# Mutating a minibinder against a Salipiger marinus glyoxalase superfamily enzyme

The surface covered by this binder was a stretch of β-sheet, with aromatic, aliphatic and polar side chains, and the loops beside it. It belongs to a glyoxalase superfamily enzyme from Salipiger marinus, possibly a 3-demethylubiquinone-9 3-methyltransferase, and the sequence may represent just one domain.

Target sequence: MTQPKAAVFLWFDSDAEEAARFYSATFPDSAITQIIRIPEGHPTAAPGSVQVVEMVLLGLPYVLLNTGRPMPPNDAYSLQVYTEGQAETDQLWDAILSNGGAPIMCGWCKDRWGYRWQITPRILMAALSHPDPAASARAQAAMMQMQKIDIAGIEAALAGAS

Starting 82-residue minibinder: LEEKLKGLTDEMKRVLRAIHEEDPSLAEELAALIRAGFQKGILSESDEEAIEDFLESEDLEDAVMLVGILRTAWYFHTKRNQ

This is the structural model for those sequences.
């Protein structure tokens, strides 16, 4: 087993474990791998409280660090999740929103902690890169009218509907 | 704050006092993390200049970033002792 060359660090105020449990319950190929607790003698945090949660999230290594200091996420960095159909798209979208998230547009949403997600069916990616530029332009225009991606709407746009 | 500054370099004290005027709890946490880091051997004398250089701006966002960096260093220290 090779050591990974990278991990994504996410900062949290104090609820990294709650976030990790939500992510592991929501996304495929995701699981908590270790919880590291504040040791005796730490200068500012209570011994035994969660310092870090290490996890695999969508097959990628992540470190969720409790800092006690807000540093809000922004739109410049996001995870794009490729879904295989409308059922999976709906499931992930609804899970994020029902846990305190909010929709944005074009398949984008933010979760309870402000981290940005793109819930993106693979057919949308194919539609946006369609070899007929008129078809891809129609797919893009349809996407621009959506929050959650509606695959049927993308397919209608490709076919020249509306 | 002043008790947590004992043993820090004069430059660190100056910057942490300046930060304290804007955000007292941030300055006190940062001072505590730095001081305990030296006491526990997580930080060494070679880290003094780097910390001073990082804090040179007196920018609160840089100070918050340093809290995160130091908490990351404590995390690695904890992990190695498991």
């Amino acid at each position: 087993m090779t050591q990974p060359k990278a991990a994504v660090f996410l900062w949290f105020d104090s609820d990294a474990e709650e976030a990790a449990r939500f992510y592991s319950a929501t996304f495929p190929d995701s699981a908590i791998t270790q919880i590291i607790r504040i040791p005796e003698g730490h200068p500012t945090a209570a011994p035994g409280s969660v310092q870090v949660v290490e996890m695999v999230l969508l097959g990628l290594p992540y470190v969720l660090l409790n800092t006690g200091r807000p540093m809000p996420p922004n739109d410049a960095y996001s995870l794009q999740v490729y879904t295989e159909g409308q059922a999976e798209t709906d499931q992930l979208w609804d899970a994020i929103l029902s846990n305190g998230g909010a929709p944005i547009m074009c398949g984008w949403c933010k979760d309870r902690w402000g981290y940005r997600w793109q819930i993106t069916p693979r057919i949308l990616m194919a539609a946006l890169s369609h070899p007929d530029p008129a078809a891809s332009a129609r797919a893009q225009a349809a996407m621009m009218q959506m929050q959650k991606i509606d695959i049927a709407g993308i397919e209608a746009a490709l076919a020249g509907a509306s | 704050l002043e008790e947590k500054l004992k043993g820090l370099t004069d430059e660190m004290k100056r910057v942490l006092r300046a930060i304290h005027e804007e955000d007292p709890s941030l300055a006190e946490e940062l001072a505590a993390l730095i001081r305990a880091g030296f006491q526990k051997g997580i930080l060494s004398e070679s880290d003094e200049e780097a910390i001073e250089d990082f804090l040179e701006s007196e920018d609160l966002e840089d100070a918050v970033m340093l809290v995160g960096i130091l908490r990351t260093a404590w995390y690695f220290h904890t992990k190695r002792n498991q």

All structures and changes in binding described here were predicted, and none was measured.

The binder's helix 4 lay across the sheet, from the target's Trp11 and Phe9 to Ile36, while helix 2 met the loops carrying the target's Pro43, Thr44 and Arg69. Each variant was compared with the parent sequence, meaning the best design up to that point. Mutated positions always belong to the binder.

## A36K+E61L+Y75F+Q82E

The modelled interface deteriorated with A36K+E61L+Y75F+Q82E, and no reliable binding mode emerged. In the parent sequence, Tyr75 had rested on the target's Ile36, Gln51, Val52 and Val63 and hydrogen-bonded to Glu54, a bond phenylalanine cannot make. Ala36 had sat against the target's Pro43, Gln82 had bonded to Gln34, and Glu61 had only grazed Met71. Losing the hydroxyl or crowding the proline could have hurt, but the effects were not separable.

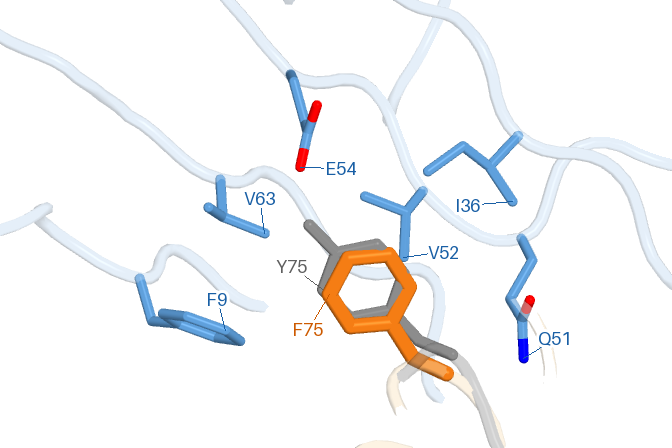
Y75F beside the target's Phe9, Ile36, Val52, Glu54 and Val63, with the old side chain in gray, the new one in orange and target residues in blue. Each close-up shows one of several predicted models, with close polar atoms joined by dashes; some don't hold up in repeat predictions, and the text doesn't count them.

## L33Y+K40R+V64L+R71K

L33Y+K40R+V64L+R71K came out behind in the prediction, with the binder's placement uncertain. Arg71 had hydrogen-bonded to the target's Thr44 and the backbone of Asn66, and lysine may have been unable to bridge them. Val64, which had lain against the target's Arg69 and Met71, became larger, while Leu33 and Lys40 had been marginal contacts. No single mutation could be blamed.

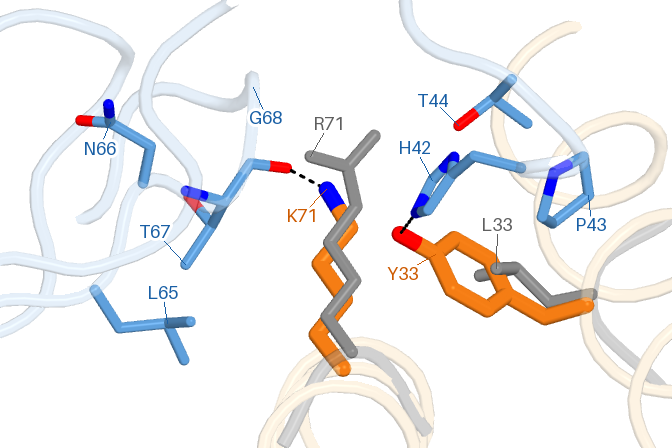
R71K and L33Y with the target's His42, Pro43, Thr44, Asn66 and Thr67.

## Y75G

With Y75G alone, the modelled interface deteriorated, and the complex could not be predicted with confidence. Glycine removed both the ring that had covered the target's sheet and the hydroxyl that had reached Glu54. It also favors helices poorly, so the cost may have included a less stable helix 4.

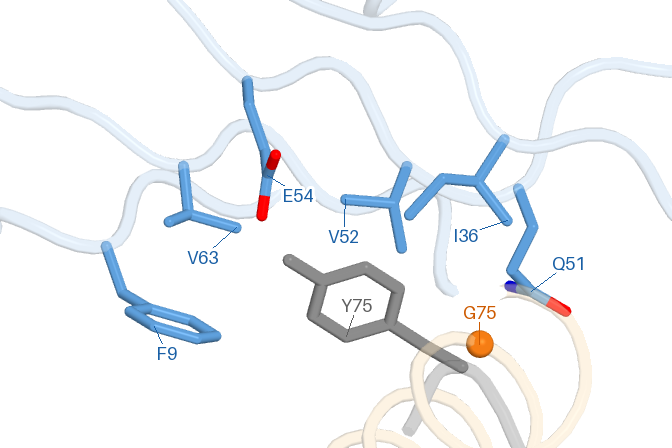
Y75G with the target's Phe9, Ile36, Gln51, Val52, Glu54 and Val63.

## L26M+E61M+V67A+Q82M

L26M+E61M+V67A+Q82M finished about level in the prediction and was not kept. Met26 preserved the contact with the target's Arg69, Met61 settled against Met71, and Met82 exchanged the hydrogen bond to Gln34 for packing on Ile36. The binder's Tyr75 also reached the target's Phe9. Against that, Ala67 no longer held Arg69, the binder's Ser25 and Glu29 lost their polar links to that arginine, and Val64 left the target's Met71. Gains and losses may have cancelled.

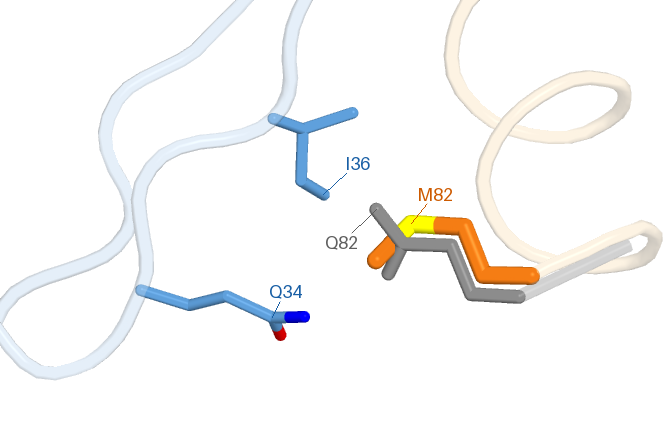
Q82M near the target's Gln34 and Ile36.

## R71I

R71I fell behind in the prediction, leaving no dependable model of the complex. Isoleucine has no side-chain donors to replace the arginine's hydrogen bonds to the target's Thr44 and Asn66 backbone. A branched hydrocarbon probably left these polar loop groups without partners.

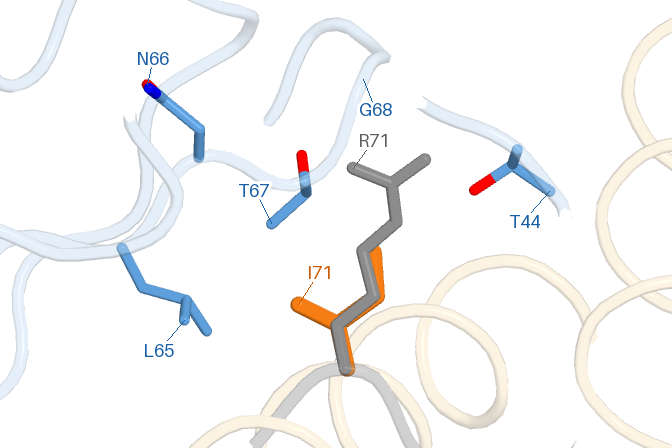
R71I with the target's Thr44, Leu65, Asn66 and Thr67.

## R71Q

The modelled interface improved with R71Q, and this variant became the parent sequence. Gln71 gave up the bond to the target's Asn66 backbone but retained the bond to Thr44 and the packing on Thr67. It added a hydrogen bond to His42 and a contact with Leu65. A shorter, neutral amide that can both donate and accept hydrogen bonds apparently fitted between these loops better than arginine did.

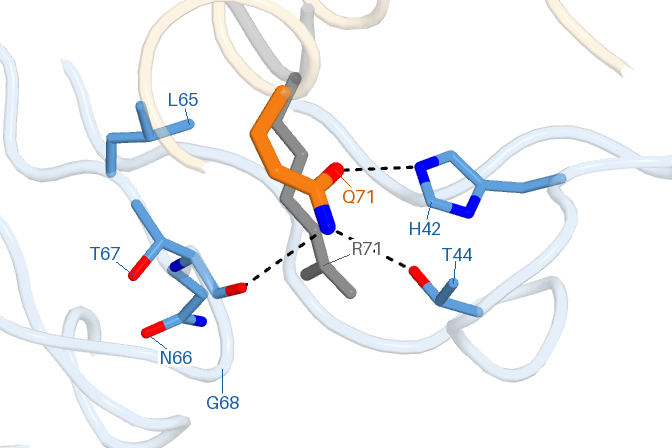
R71Q with the target's His42, Thr44, Leu65, Asn66 and Thr67.

## Y75W

Y75W came out behind the new parent sequence in the prediction. Tryptophan covered the same target residues as tyrosine had (Phe9, Ile36, Gln51, Val52 and Val63), but made no hydrogen bond to Glu54. The binder's Gln82 also lost its bond to the target's Gln34. Together with the glycine result, this suggested that the site rewards a ring that also supplies a well-placed hydroxyl.

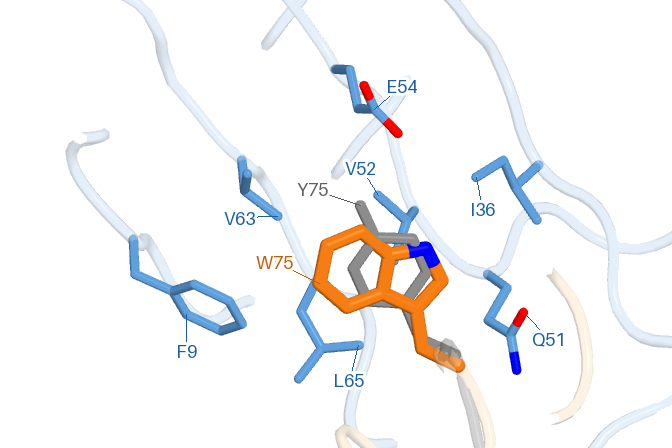
Y75W with the target's Phe9, Ile36, Gln51, Val52, Glu54 and Val63.

## A36L+E61V+G68F

Under A36L+E61V+G68F the modelled interface deteriorated, and the binder found no convincing position. Gly68 had lain just within reach of the target's Trp11, Leu65 and Thr67, and Ala36 directly against Pro43, so larger side chains at either position may have held the helices off the surface. Glu61 had been peripheral, though its replacement could not be excluded as a cause.

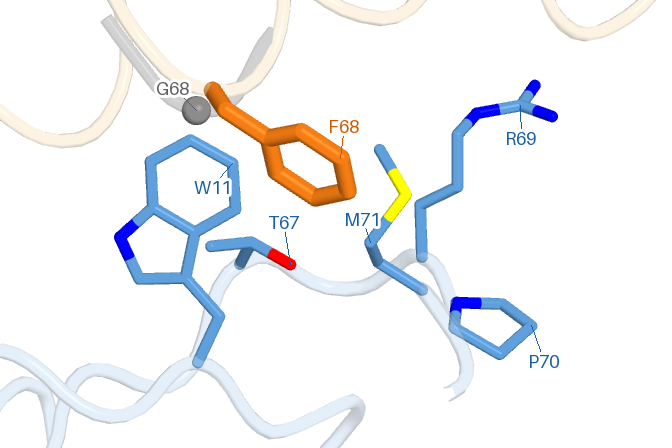
G68F with the target's Trp11, Thr67, Arg69, Pro70 and Met71.

## L26F+E29D+L33V

The prediction put L26F+E29D+L33V behind, again without a trustworthy arrangement of the chains. Leu26 had leaned on the target's Arg69, Glu29 had formed a salt bridge with it, and Leu33 had covered Pro43 and Thr44. Reshaping this face of helix 2 all at once may have spoiled its fit to the loops, but the individual effects were unresolved.

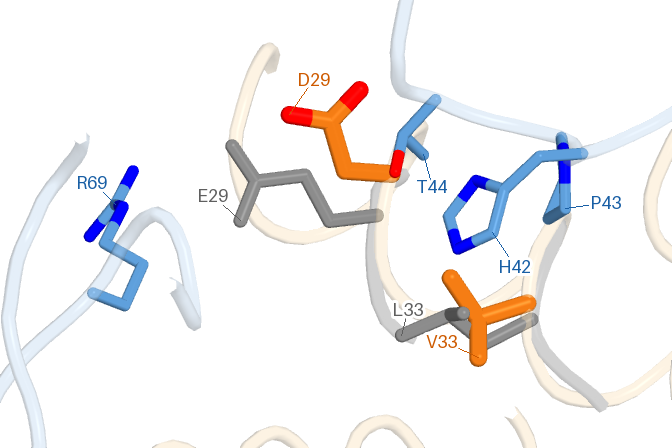
L33V and E29D with the target's His42, Pro43, Thr44 and Arg69.

## M65I+Q71R+F76Y+T78L

M65I+Q71R+F76Y+T78L also trailed in the prediction, and its docking was uncertain. The variant undid the favorable glutamine at position 71 and replaced Thr78, which had hydrogen-bonded to the target's Gln51, with a leucine incapable of that bond. Met65 had packed against the target's Trp11, whereas Phe76 had only brushed Phe9. The starting design had docked with Arg71, so the reversion alone seemed an incomplete explanation.

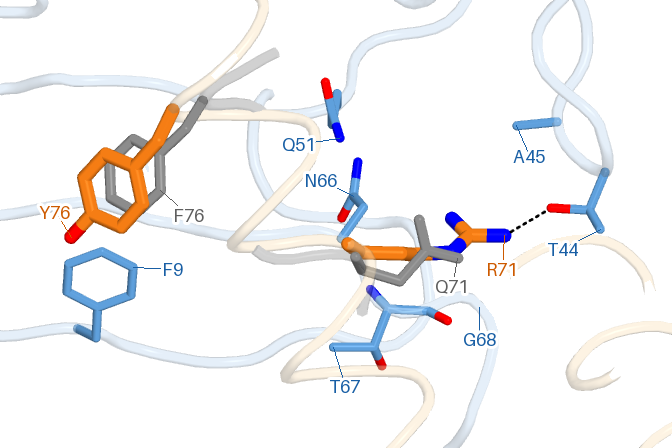
Q71R and F76Y with the target's Phe9, Thr44, Asn66 and Thr67.

## R35Q+V64N+W74F+H77D

R35Q+V64N+W74F+H77D came out ahead in the prediction, and all four mutations were carried forward. Asn64 stayed against the target's Met71, as valine had, and now hydrogen-bonded to Arg69 and the backbone of Pro70. Phe74 maintained the tryptophan's contacts with the target's His42 and Pro43 using a smaller ring. Positions 35 and 77 made no lasting contact before or after. The binder's Glu29 gained packing on Arg69, while Ser25 lost its bond there. The asparagine's bonds offered a plausible reason for the gain, but V64N was never tested alone.

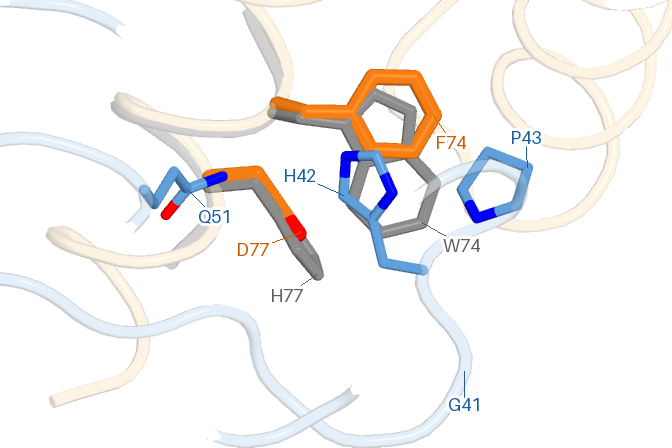
W74F and H77D with the target's Gly41, His42, Pro43 and Gln51.

## M12E+N64V+M65E+Q71R

M12E+N64V+M65E+Q71R left the modelled interface about as good as before, and the parent sequence stood. Val64 surrendered the hydrogen bonds to the target's Arg69 and Pro70, and Arg71 lost His42 and Leu65 while still bonding to Thr44 and the Thr67 backbone. Glu65 kept the target's Trp11 and added Met71, and position 12 remained out of contact. On helix 2, Ser25 bonded to Arg69 and Glu29 to Thr44, while Leu33 slipped off its loop. Such rearrangements may have offset the reversions; evidently neither amide was indispensable in this setting.

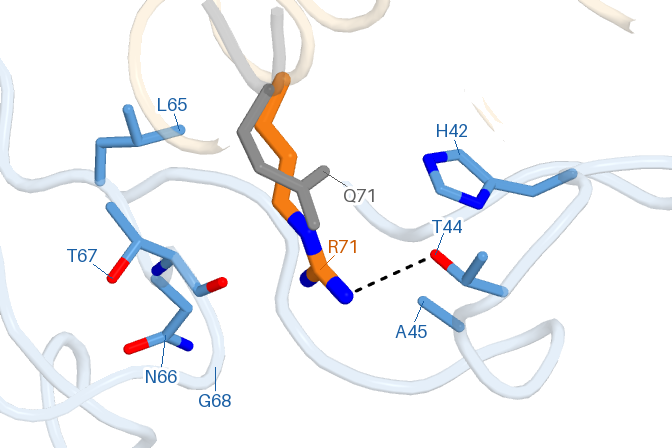
Q71R with the target's His42, Thr44, Leu65, Asn66 and Thr67.

## G68Y

The modelled interface deteriorated on introducing G68Y, although the tyrosine made new contacts. Where glycine had scarcely met the target, the ring pressed against Trp11, Thr67, Arg69 and Met71, and the residue bonded to the Pro70 backbone. However, the binder's Asn64 lost its hold on Pro70 and Met71. The ring seemed to displace a neighbor in an already occupied space, consistent with the earlier variant containing G68F.

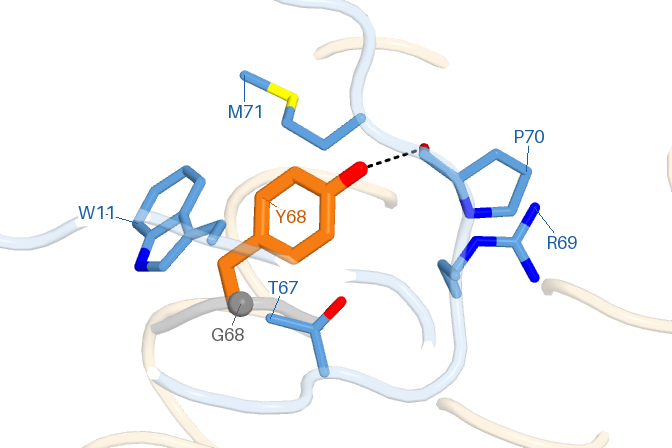
G68Y with the target's Trp11, Thr67, Arg69, Pro70 and Met71.

## E29D

On its own, E29D made little difference to the prediction and was not retained. The shorter acid kept the salt bridge with the target's Arg69 and moved its packing from that arginine to Thr44, while the binder's Ser25 regained a hydrogen bond to Arg69. Either acid appeared to serve here.

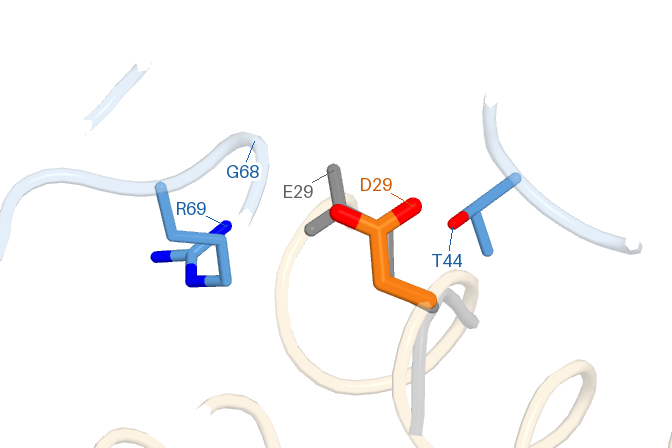
E29D with the target's Thr44, Gly68 and Arg69.

## F38Y

The modelled interface was essentially unchanged by F38Y, so the parent sequence stayed. Neither ring at this helix 2 position made sustained contact with the target, leaving the added hydroxyl with no evident role in binding.

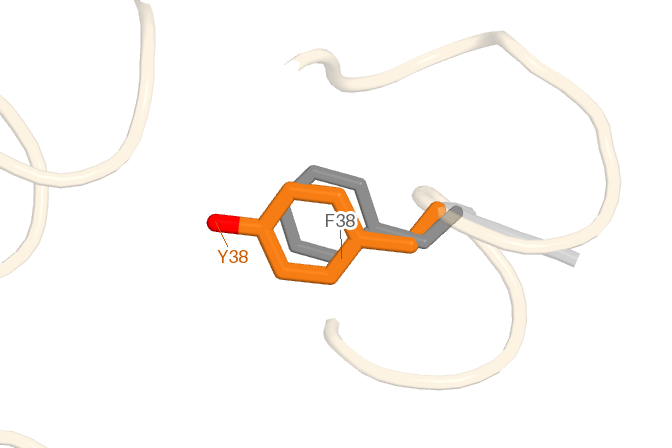
F38Y, with no target residue near enough to be drawn.

## E29D+F38Y+F76R

E29D+F38Y+F76R came out far ahead in the prediction and was adopted. Asp29 lay against the target's Thr44 but now lacked the salt bridge to Arg69, to which the binder's Ser25 hydrogen-bonded. Tyr38 stayed clear of the target, Arg76 lost the phenylalanine's faint contact with Phe9, and Tyr75 lost its packing on Gln51. These contacts did not explain so large a gain. Because E29D and F38Y had each been neutral, F76R or an effect of the combination was implicated, but F76R was not tried by itself.

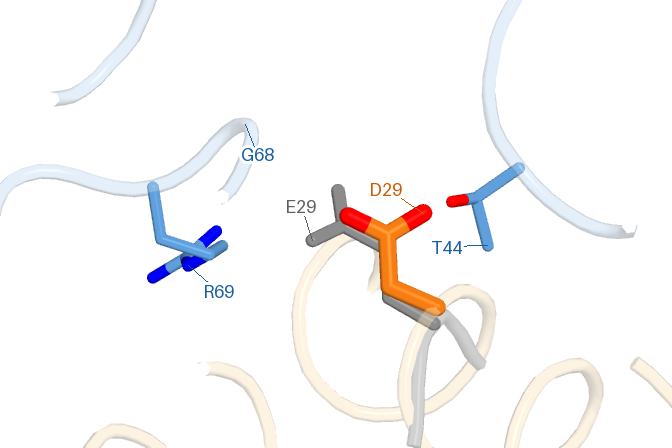
E29D in the combined variant, with the target's Thr44, Gly68 and Arg69.

## The resulting design

That last variant was the best overall. It carried E29D+R35Q+F38Y+V64N+R71Q+W74F+F76R+H77D, and its confidently modelled interface was far ahead of the starting one.

Final sequence: LEEKLKGLTDEMKRVLRAIHEEDPSLAEDLAALIQAGYQKGILSESDEEAIEDFLESEDLEDANMLVGILQTAFYRDTKRNQ

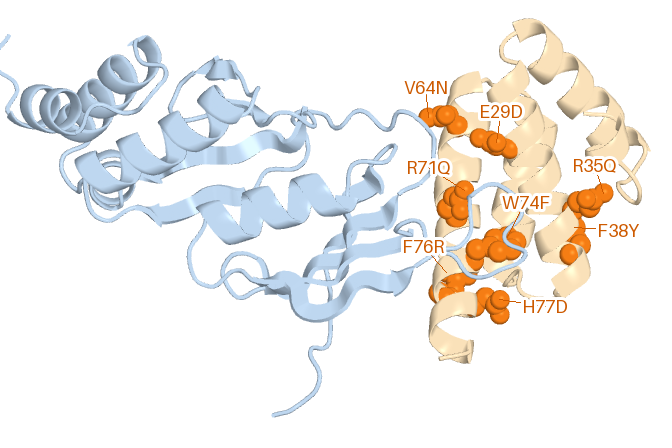
The whole final complex, with the target in pale blue, the binder in pale orange and side chains that differ from the start as orange spheres.

## What this target wants from a binder

The predictions favored an interface carried mainly by helix 4. Tyrosine was the preferred residue at position 75, covering the target's Phe9, Ile36, Val52 and Val63 and bonding to Glu54, with the binder's Lys79 adding a salt bridge to that glutamate. Position 71 favored glutamine, bonded to the target's His42, Thr44 and Thr67. Position 64 accepted valine or asparagine, the latter adding hydrogen bonds. The binder's Met65 and Ile69 on Trp11, Thr72 on Phe9 and Phe74 on His42 and Pro43 supplied packing, while Thr78 and Gln82 bonded to the target's Gln51 and Gln34.

Around the target's Arg69, the final model placed an acid, Asp23, and a hydroxyl, Ser25, alongside nonpolar Leu26 and Val67. The binder's Ala32 and Ala36 sat against Pro43, and Asp29 and Leu33 against Thr44.

The predictions argued against glycine or tryptophan at position 75, isoleucine at 71 and a large ring at 68. Bulk at 36 was suspect, though only tried in combinations. Arg76 appeared worth keeping with Asp29 and Tyr38, even though the contacts did not account for their predicted benefit.